# Fitting an antibody to an L7Ae-family ribosomal protein

This site, on a Bacillota L7Ae/L30e/S12e/Gadd45 family ribosomal protein, mixes hydrophobic side chains with lysines, asparagines and an acidic tail. A binder must cover the greasy parts without stranding polar groups away from water. Every structure and outcome here is computed; none is measured.

Target: MVNKIYSMIGIANRAGYLKVGETACVNAIKKNKAKIVLIADDASFNTKKKFVNMCNSKNIAFKIFGKKDEIGYSIGKSSISILAVCNNEFLNGFLKLFDGVSPENN

Starting antibody: VH: EVQLVESGGGLVQPGGSLRLSCAASGFTVNRYYMHWVRQAPGKGLEWVARISRGGRSTRYADSVKGRFTISADTSKNTAYLQMNSLRAEDTAVYYCAKVDNVGDSHILGVWGQGTLVTVSS VL: DIQMTQSPSSLSASVGDRVTITCRASQDIKYQSLNLLAWYQQKPGKAPKLLIYWAEALQSGVPSRFSGSGSGTDFTLTISSLQPEDFATYYCQQAYTSPVTFGQGTKVEIK

Predicted complex (target, then binder):
């Protein structure tokens, strides 16, 4: 399940639908291009709080999952704490995969 | 701007039924978990029910299982609480609330104003 | 089910006072790296308003005099310098699992 999420990140990146890193994600959120923001679980607490507050103020979906090094690896980078997915079809794909890793299933 | 507006409350006799509506604006109801929380007069908050995004999963408090049904209609961007076999102890203000994220936790970031349900003979 | 116990049930305080409210969960409510605990403020006749999420994160628009702390099962809401608009009832809530549960509430009143 988590491996399918990282694979979909790789596919979305090759399709040109990701904004990667803090600056690009801030811009995507402010311009309402972001459909969902993906935040690594091991991102700093302050980074998580910053982006969650931004997403809530713009009513943009977000999900906290995974690790910075695994997210980075999925797109050929070393460490990535934050991504914005800017496409509705990929948003829907991610939402289906995230149903399998939600606290709801505990 | 994100808003939730509840309606459908009123006075009803024990054993009766009501359907509450929670009209959403500023977001798509089907993309978020939605909750109903109630508050009896002078009492604390009591969770009632929730529906997962896409409507695939519902959960209920034991006190309302079998009597209440949560649902959502994407075309009207509205969540519902169907309340059957009402009892005096169901008397409360009913709030709907939206979860902040897409399912990681049950943090209730946005609340409606509430609608009063009074169950009395 | 996870029981949430708040203390105290009520308190009287003056403007400028430091106020502390505690909340205990009957089991650990940490998921991954996050404590799934929220604090809400409710004024009479109004809906609850989210103040703090993840035990410590301030919701946007909430004054910095509010802070949250704690981990696992024991949590605290602190108001560093009470203002007239802070006289309200405060609820903690575990956001970890269904059924979602709230503390019984703490009413903060003017002394």
């Amino acid at each position: 399940m988590v491996n399918k999420i990282y694979s979909m990140i790789g596919i979305a990146n090759r399709a040109g639908y990701l904004k990667v890193g803090e600056t690009a994600c801030v811009n995507a959120i402010k311009k309402n291009k972001a459909k969902i923001v993906l935040i690594a679980d091991d991102a700093s607490f302050n980074t998580k709080k910053k982006f969650v507050n931004m997403c809530n103020s713009k009513n943009i979906a977000f999900k906290i999952f995974g690790k910075k090094d695994e997210i980075g690896y999925s797109i050929g980078k070393s460490s990535i704490s934050i991504l914005a997915v800017c496409n509705n079809e990929f948003l829907n794909g991610f939402l289906k995969l995230f149903d399998g890793v939600s606290p709801e299933n505990n | 701007e994100v808003q939730l507006v509840e309606s459908g409350g009123g006075l009803v006799q024990p054993g009766g039924s009501l359907r509450l509506s929670c009209a959403a604006s500023g977001f798509t109801v089907n993309r978020y978990y939605m909750h109903w929380v109630r508050q009896a007069p002078g009492k604390g908050l009591e969770w009632v029910a929730r529906i997962s995004r896409g409507g695939r999963s519902t959960r209920y408090a034991d006190s309302v299982k079998g009597r209440f049904t949560i649902s959502a209609d994407t075309s009207k961007n509205t969540a519902y609480l169907q309340m059957n076999s009402l009892r005096a102890e169901d008397t409360a203000v009913y709030y709907c609330a939206k979860v902040d994220n897409v399912g990681d936790s049950h943090i209730l970031g946005v609340w409606g104003q509430g609608t009063l349900v009074t169950v009395s003979s | 089910d996870i029981q949430m116990t708040q203390s105290p049930s009520s308190l009287s305080a003056s403007v400028g006072d430091r106020v502390t409210i505690t909340c205990r969960a009957s089991q650990d409510i940490k998921y991954q790296s996050l404590n799934l605990l929220a604090w809400y403020q409710q004024k009479p006749g109004k809906a609850p308003k989210l103040l703090i999420y993840w035990a410590e994160a301030l919701q946007s628009g909430v004054p910095s005099r509010f802070s949250g702390s704690g981990s696992g099962t024991d949590f605290t809401l602190t108001i560093s310098s009470l203002q007239p608009e802070d006289f309200a009832t405060y609820y903690c809530q575990q956001a970890y699992t269904s059924p979602v549960t709230f503390g019984q509430g703490t009413k903060v009143e003017i002394k």

Numbering is sequential along each chain. Antibody residues are marked VH or VL; unmarked residues are the target's. Each mutant is compared with the working design, the best so far, which stays unchanged unless mutations are carried forward.

## CDR-H3 and the surrounding loops

In CDR-H3, VH D100 hydrogen-bonds to N56 and VH N101 touches F62. What do VH D100->Q and VH N101->G do?

Result: The pair is predicted to weaken binding. Glutamine keeps the bond, but VH D104 loses its salt bridge to K63, perhaps because the loop rearranges.

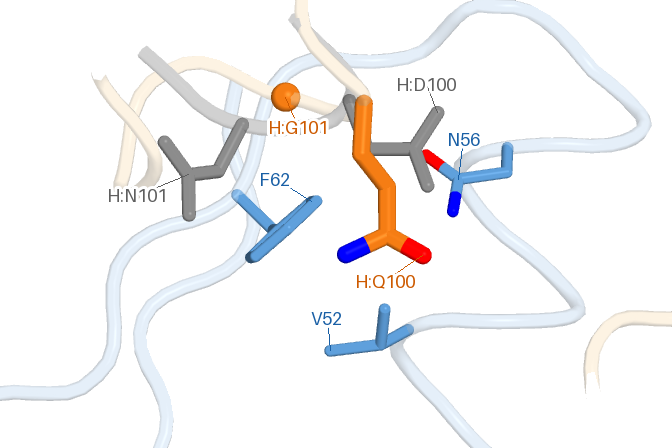
VH D100->Q and VH N101->G near N56 and F62, with old side chains gray, new ones orange and target residues blue. These views use one predicted model apiece and draw its polar contacts as dashes; some don't hold up in repeat predictions, and the text doesn't count them.

VL S33 (CDR-L1) hydrogen-bonds to D41 and K48, VL L58's backbone to N53, and VH H106 to E104. What follows from VL S33->N, VL L58->M, VH H106->P and VH N101->R?

Result: Predicted binding weakens sharply. Arginine still touches F62, but the other positions lose their hydrogen bonds, the likely cost.

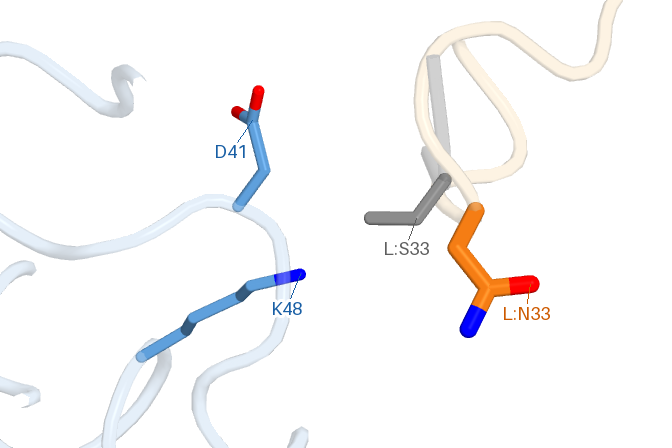
VL S33->N with D41 and K48.

VL Y31 (CDR-L1) bonds to V101's backbone and rests on P103, VH D104 pairs with K63, and VH Y32 and VL Y96 make only glancing contacts. How do VL Y31->W, VH D104->A, VH Y32->N and VL Y96->L fare?

Result: Predicted binding is essentially unchanged. Tryptophan still covers P103, and new hydrogen bonds to N105 and N106 may offset lost salt bridges.

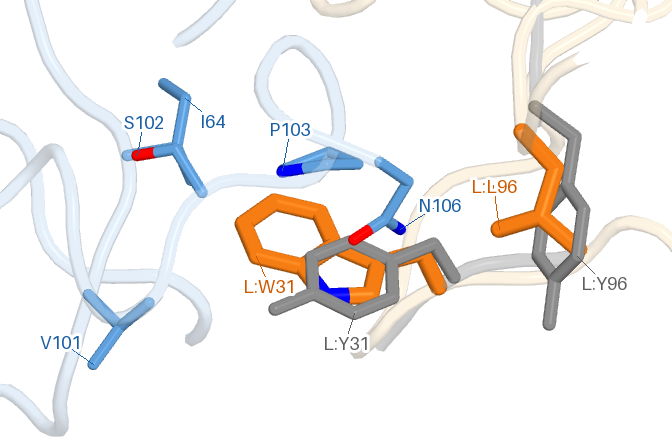
VL Y31->W and VL Y96->L with V101, P103 and N106.

VH G103 grazes S102, and VL E56 (CDR-L2) lies against F45. What about VH G103->E and VL E56->S, together with VH D100->Q and VL Y31->F?

Result: This mutant is expected to hurt. Glutamate takes over the K63 salt bridge, but phenylalanine cannot hydrogen-bond to V101 and serine nearly leaves F45, possibly outweighing it.

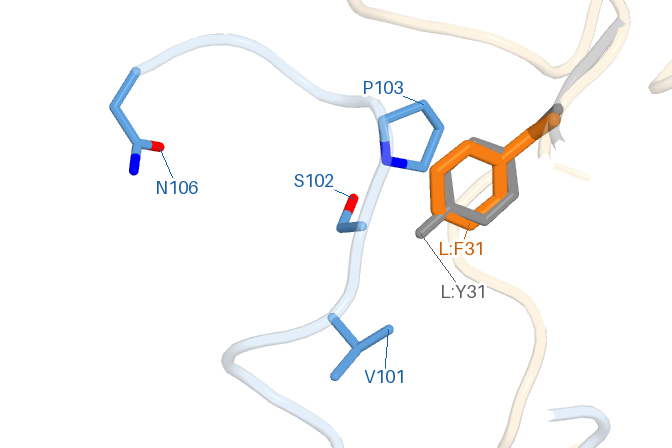
VL Y31->F with V101, S102 and P103.

How do the nonpolar replacements VH N101->I, beside F62, and VL Y31->M, beside P103, compare?

Result: They are predicted to weaken binding. Isoleucine keeps the F62 contact, but VH D100 releases N56 and methionine finds no steady partner, suggesting that the tail prefers a ring.

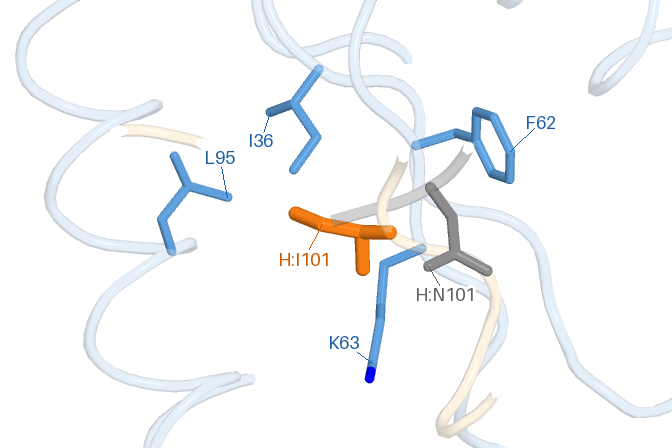
VH N101->I with F62 and K63.

VH R56 (CDR-H2) forms a salt bridge with D99, and VH F27 brushes N59. What happens with VH R56->H, VH F27->L, VH N101->V and VL E56->L?

Result: The set is expected to hurt. VL L56 still meets F45, but histidine, mostly uncharged, lets go of D99 and valine leaves F62. Either loss could matter.

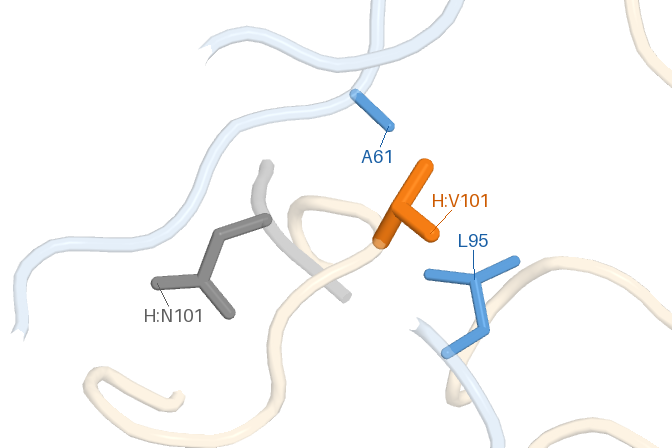
VH N101->V with A61 and L95, the old binder overlaid on the new pose.

VH S105 has no steady contact. What if VH S105->G joins VH N101->G, VH R56->Y and VL Y31->R, beside F62, D99 and P103 respectively?

Result: Binding is predicted to weaken. Those contacts fade, and VL S33 loses D41 and K48, so the damage is probably spread across both chains.

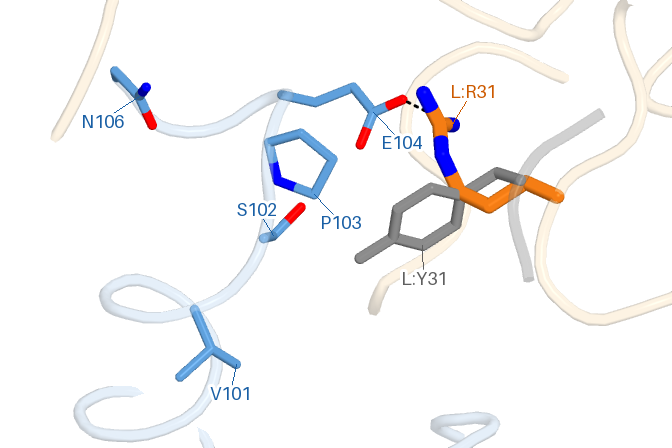
VL Y31->R with V101 and P103.

## The strand around K63 and the nearby tail

What do VH D100->Q, at N56, and VH G103->E, near S102, do without other mutations?

Result: They are predicted to strengthen binding, and both are carried forward. Glutamate pairs with K63, lies against F62 and hydrogen-bonds to the backbones of I64 and V101, apparently outweighing lost salt bridges to D99. The earlier mutant containing this pair therefore suffers from VL Y31->F, VL E56->S or both.

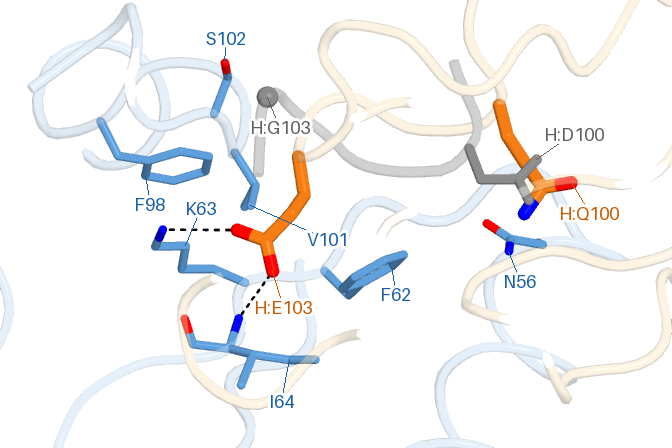
VH G103->E and VH D100->Q with N56, F62, K63, I64 and V101.

VH V102 now nestles among A61, L95 and F98, while VH D104 merely skims the tail. What is the effect of VH V102->G with VH D104->S?

Result: They are expected to hurt badly. Glycine leaves that hydrophobic patch unfilled, the likelier cause, since the aspartate has little contact to lose.

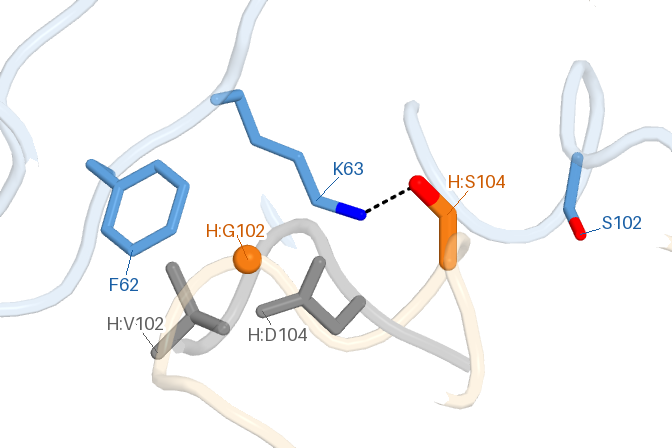
VH V102->G and VH D104->S with F62, K63 and S102, the old binder overlaid on the new pose.

VL Y31 now lies along V101, S102 and P103 and bonds to N106. How does VL Y31->Q fare alongside VH V102->Y in the hydrophobic patch?

Result: A large weakening is predicted. The new tyrosine reaches L95, F98 and D99, but the pose shifts and glutamine loses the tail. The ring may be too bulky for the patch.

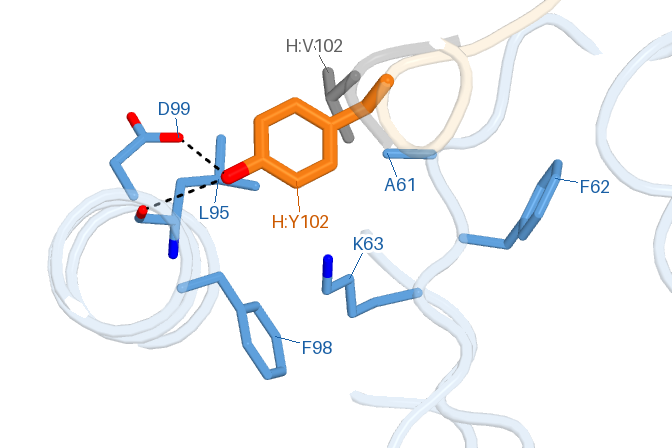
VH V102->Y with L95, F98 and D99.

VL L58 (CDR-L2) holds N53 through its backbone. What comes of VL L58->E with VL Y31->L at the tail?

Result: The pair is expected to hurt greatly. Glutamate keeps N53 and adds a salt bridge to K49, but leucine makes no steady contact, again pointing to the missing ring.

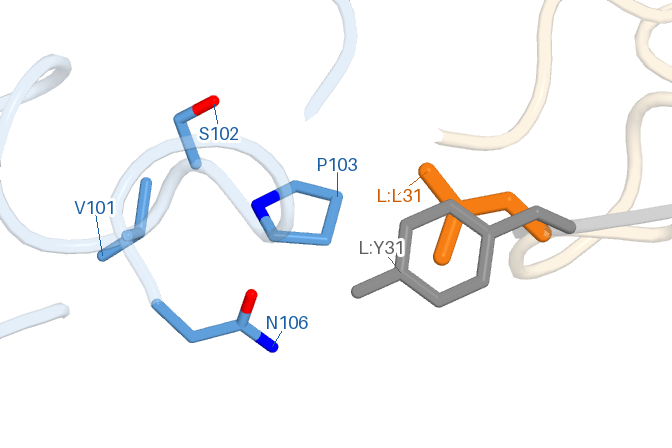
VL Y31->L with V101, S102, P103 and N106.

VH E103 links K63, I64 and V101, and VL Y31 holds the tail. What do the conservative mutations VH E103->D and VL Y31->W do?

Result: They are predicted to weaken binding. The shorter aspartate keeps K63 and I64 but misses V101, while tryptophan covers P103 without bonding to N106. Both changes may loosen the tail.

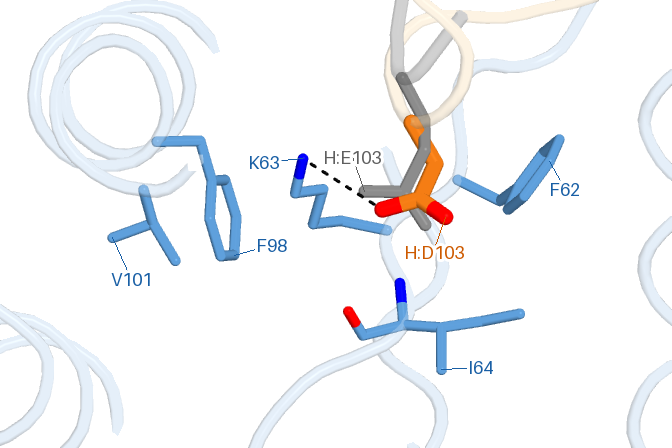
VH E103->D with K63, I64 and V101.

VL Y96 (CDR-L3) now touches P103, and its backbone bonds to S102. What about VL Y96->E with VH E103->Y beside K63?

Result: Predicted binding becomes far weaker. The pose shifts, tyrosine turns toward L95 and F98, and VL E96 scarcely meets the target. Losing the K63 salt bridge and adding acid near an acidic tail are both plausible causes.

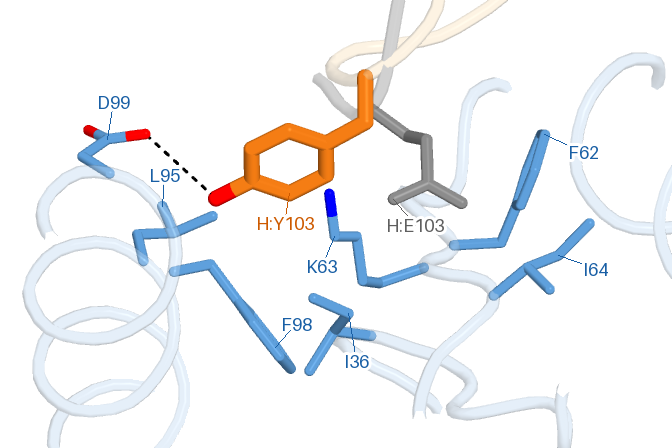
VH E103->Y with K63, L95, F98 and D99.

## Around N56, F62 and the C-terminus

VH N101 now bonds to N56 and the backbones of I60 and F62, while VH G109 has no steady contact. How do VH N101->G, VH G109->N, VH D104->A and VL Y96->L fare?

Result: The combination is predicted to strengthen binding and is carried forward. Glycine and leucine give up contacts, but VH N109 bonds to N56, alanine meets S102, and VH R53 and VH R56 regain D99. No mutation is isolated, and the same glycine appears in weaker mutants, so context probably matters.

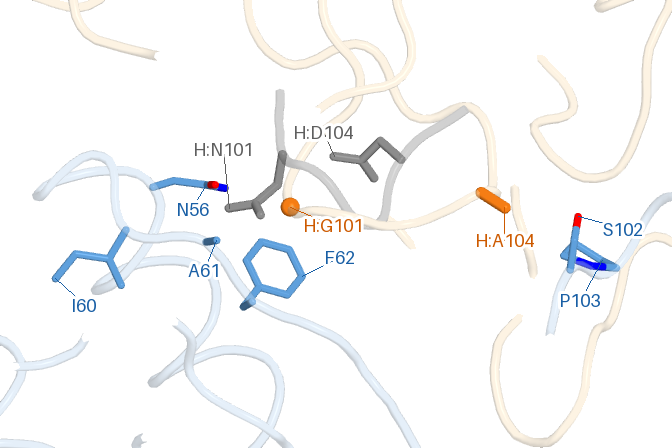
VH N101->G and VH D104->A with N56, F62 and S102.

VH R50 (CDR-H2) pairs with E104, and VH G101 brushes N56 and F62. What follows from VH R50->G with VH G101->A?

Result: This is expected to hurt severely. Alanine gains contact with F62, but removing the arginine takes away a hold on the tail, probably the main cost.

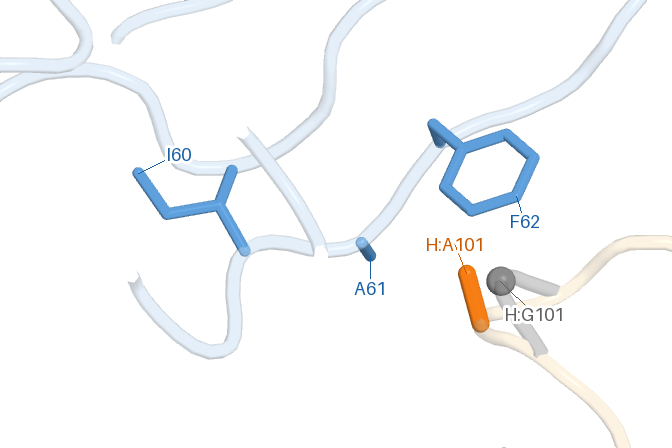
VH G101->A with A61 and F62.

Neither VH S105 nor VL A95 (CDR-L3) steadily touches the target. Do VH S105->T and VL A95->G make a difference?

Result: They are expected to help, and both are carried forward. Threonine's extra methyl may explain its new contact with P103. VH R50 trades E104 for N106, which VH A104 and VH H106 also engage, suggesting a resettled tail. Contacts do not explain the glycine's role.

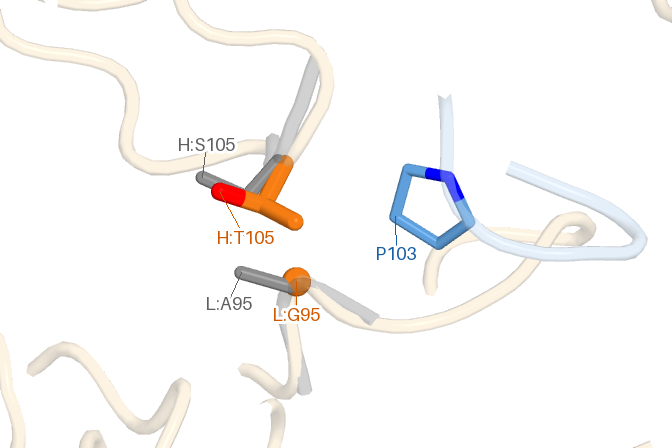
VH S105->T and VL A95->G with P103.

VH G101 sits lightly beside F62, and VH N109 bonds to N56. What do VH G101->W and VH N109->S do?

Result: They are predicted to weaken binding greatly. Tryptophan reaches F62 and I64, but both VH Q100 and position 109 lose their bonds to N56, and bonds to N106 also break. The ring may crowd the loop, and serine may be too short.

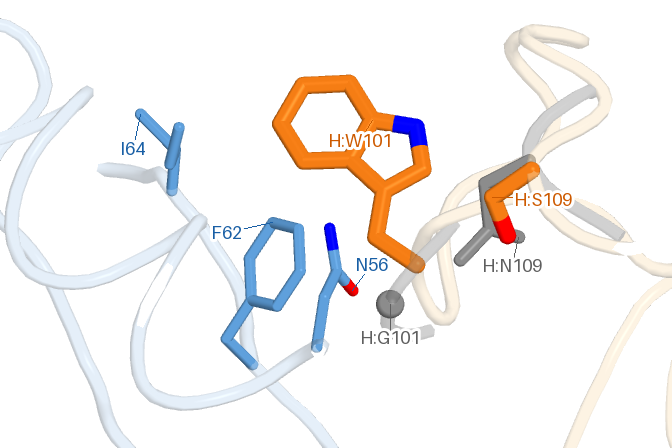
VH G101->W and VH N109->S with N56, F62 and I64.

## The whole interface

The best design carries VH D100->Q, N101->G, G103->E, D104->A, S105->T and G109->N, plus VL A95->G and Y96->L. Its modelled interface is confident, and it is predicted to bind far more strongly than the start.

Final antibody: VH: EVQLVESGGGLVQPGGSLRLSCAASGFTVNRYYMHWVRQAPGKGLEWVARISRGGRSTRYADSVKGRFTISADTSKNTAYLQMNSLRAEDTAVYYCAKVQGVEATHILNVWGQGTLVTVSS VL: DIQMTQSPSSLSASVGDRVTITCRASQDIKYQSLNLLAWYQQKPGKAPKLLIYWAEALQSGVPSRFSGSGSGTDFTLTISSLQPEDFATYYCQQGLTSPVTFGQGTKVEIK

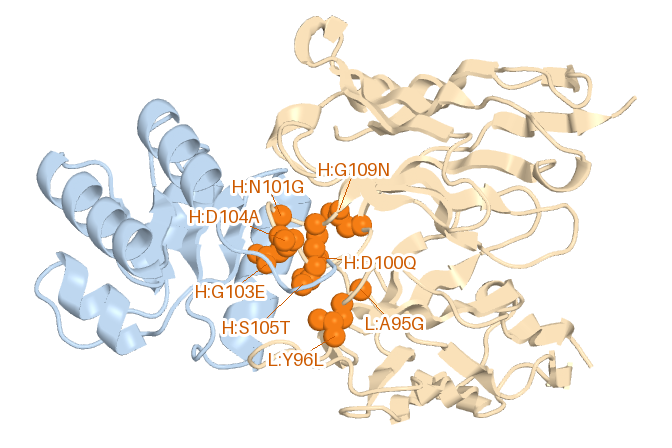
The final complex, target pale blue and binder pale orange, with changed side chains as orange spheres.

The predictions favor a compact hydrophobic residue at VH 102 against L95 and F98, glutamate at VH 103 for K63 and the I64 backbone, and amides at VH 100 and 109 for N56, with glycine at VH 101 in that setting. The tail suits tyrosine at VL 31, threonine at VH 105 and arginine at VH 50. VH R53 and VH R56 balance D99, and VL S33 bonds to D41. VL L34 and VL W54 cover F45 and I64, though neither is varied.

Because mutations come in groups, these preferences are inferences. The predictions argue against bulky rings at VH 101 to 103, glycine at VH 50 or 102, and nonaromatic residues at VL 31.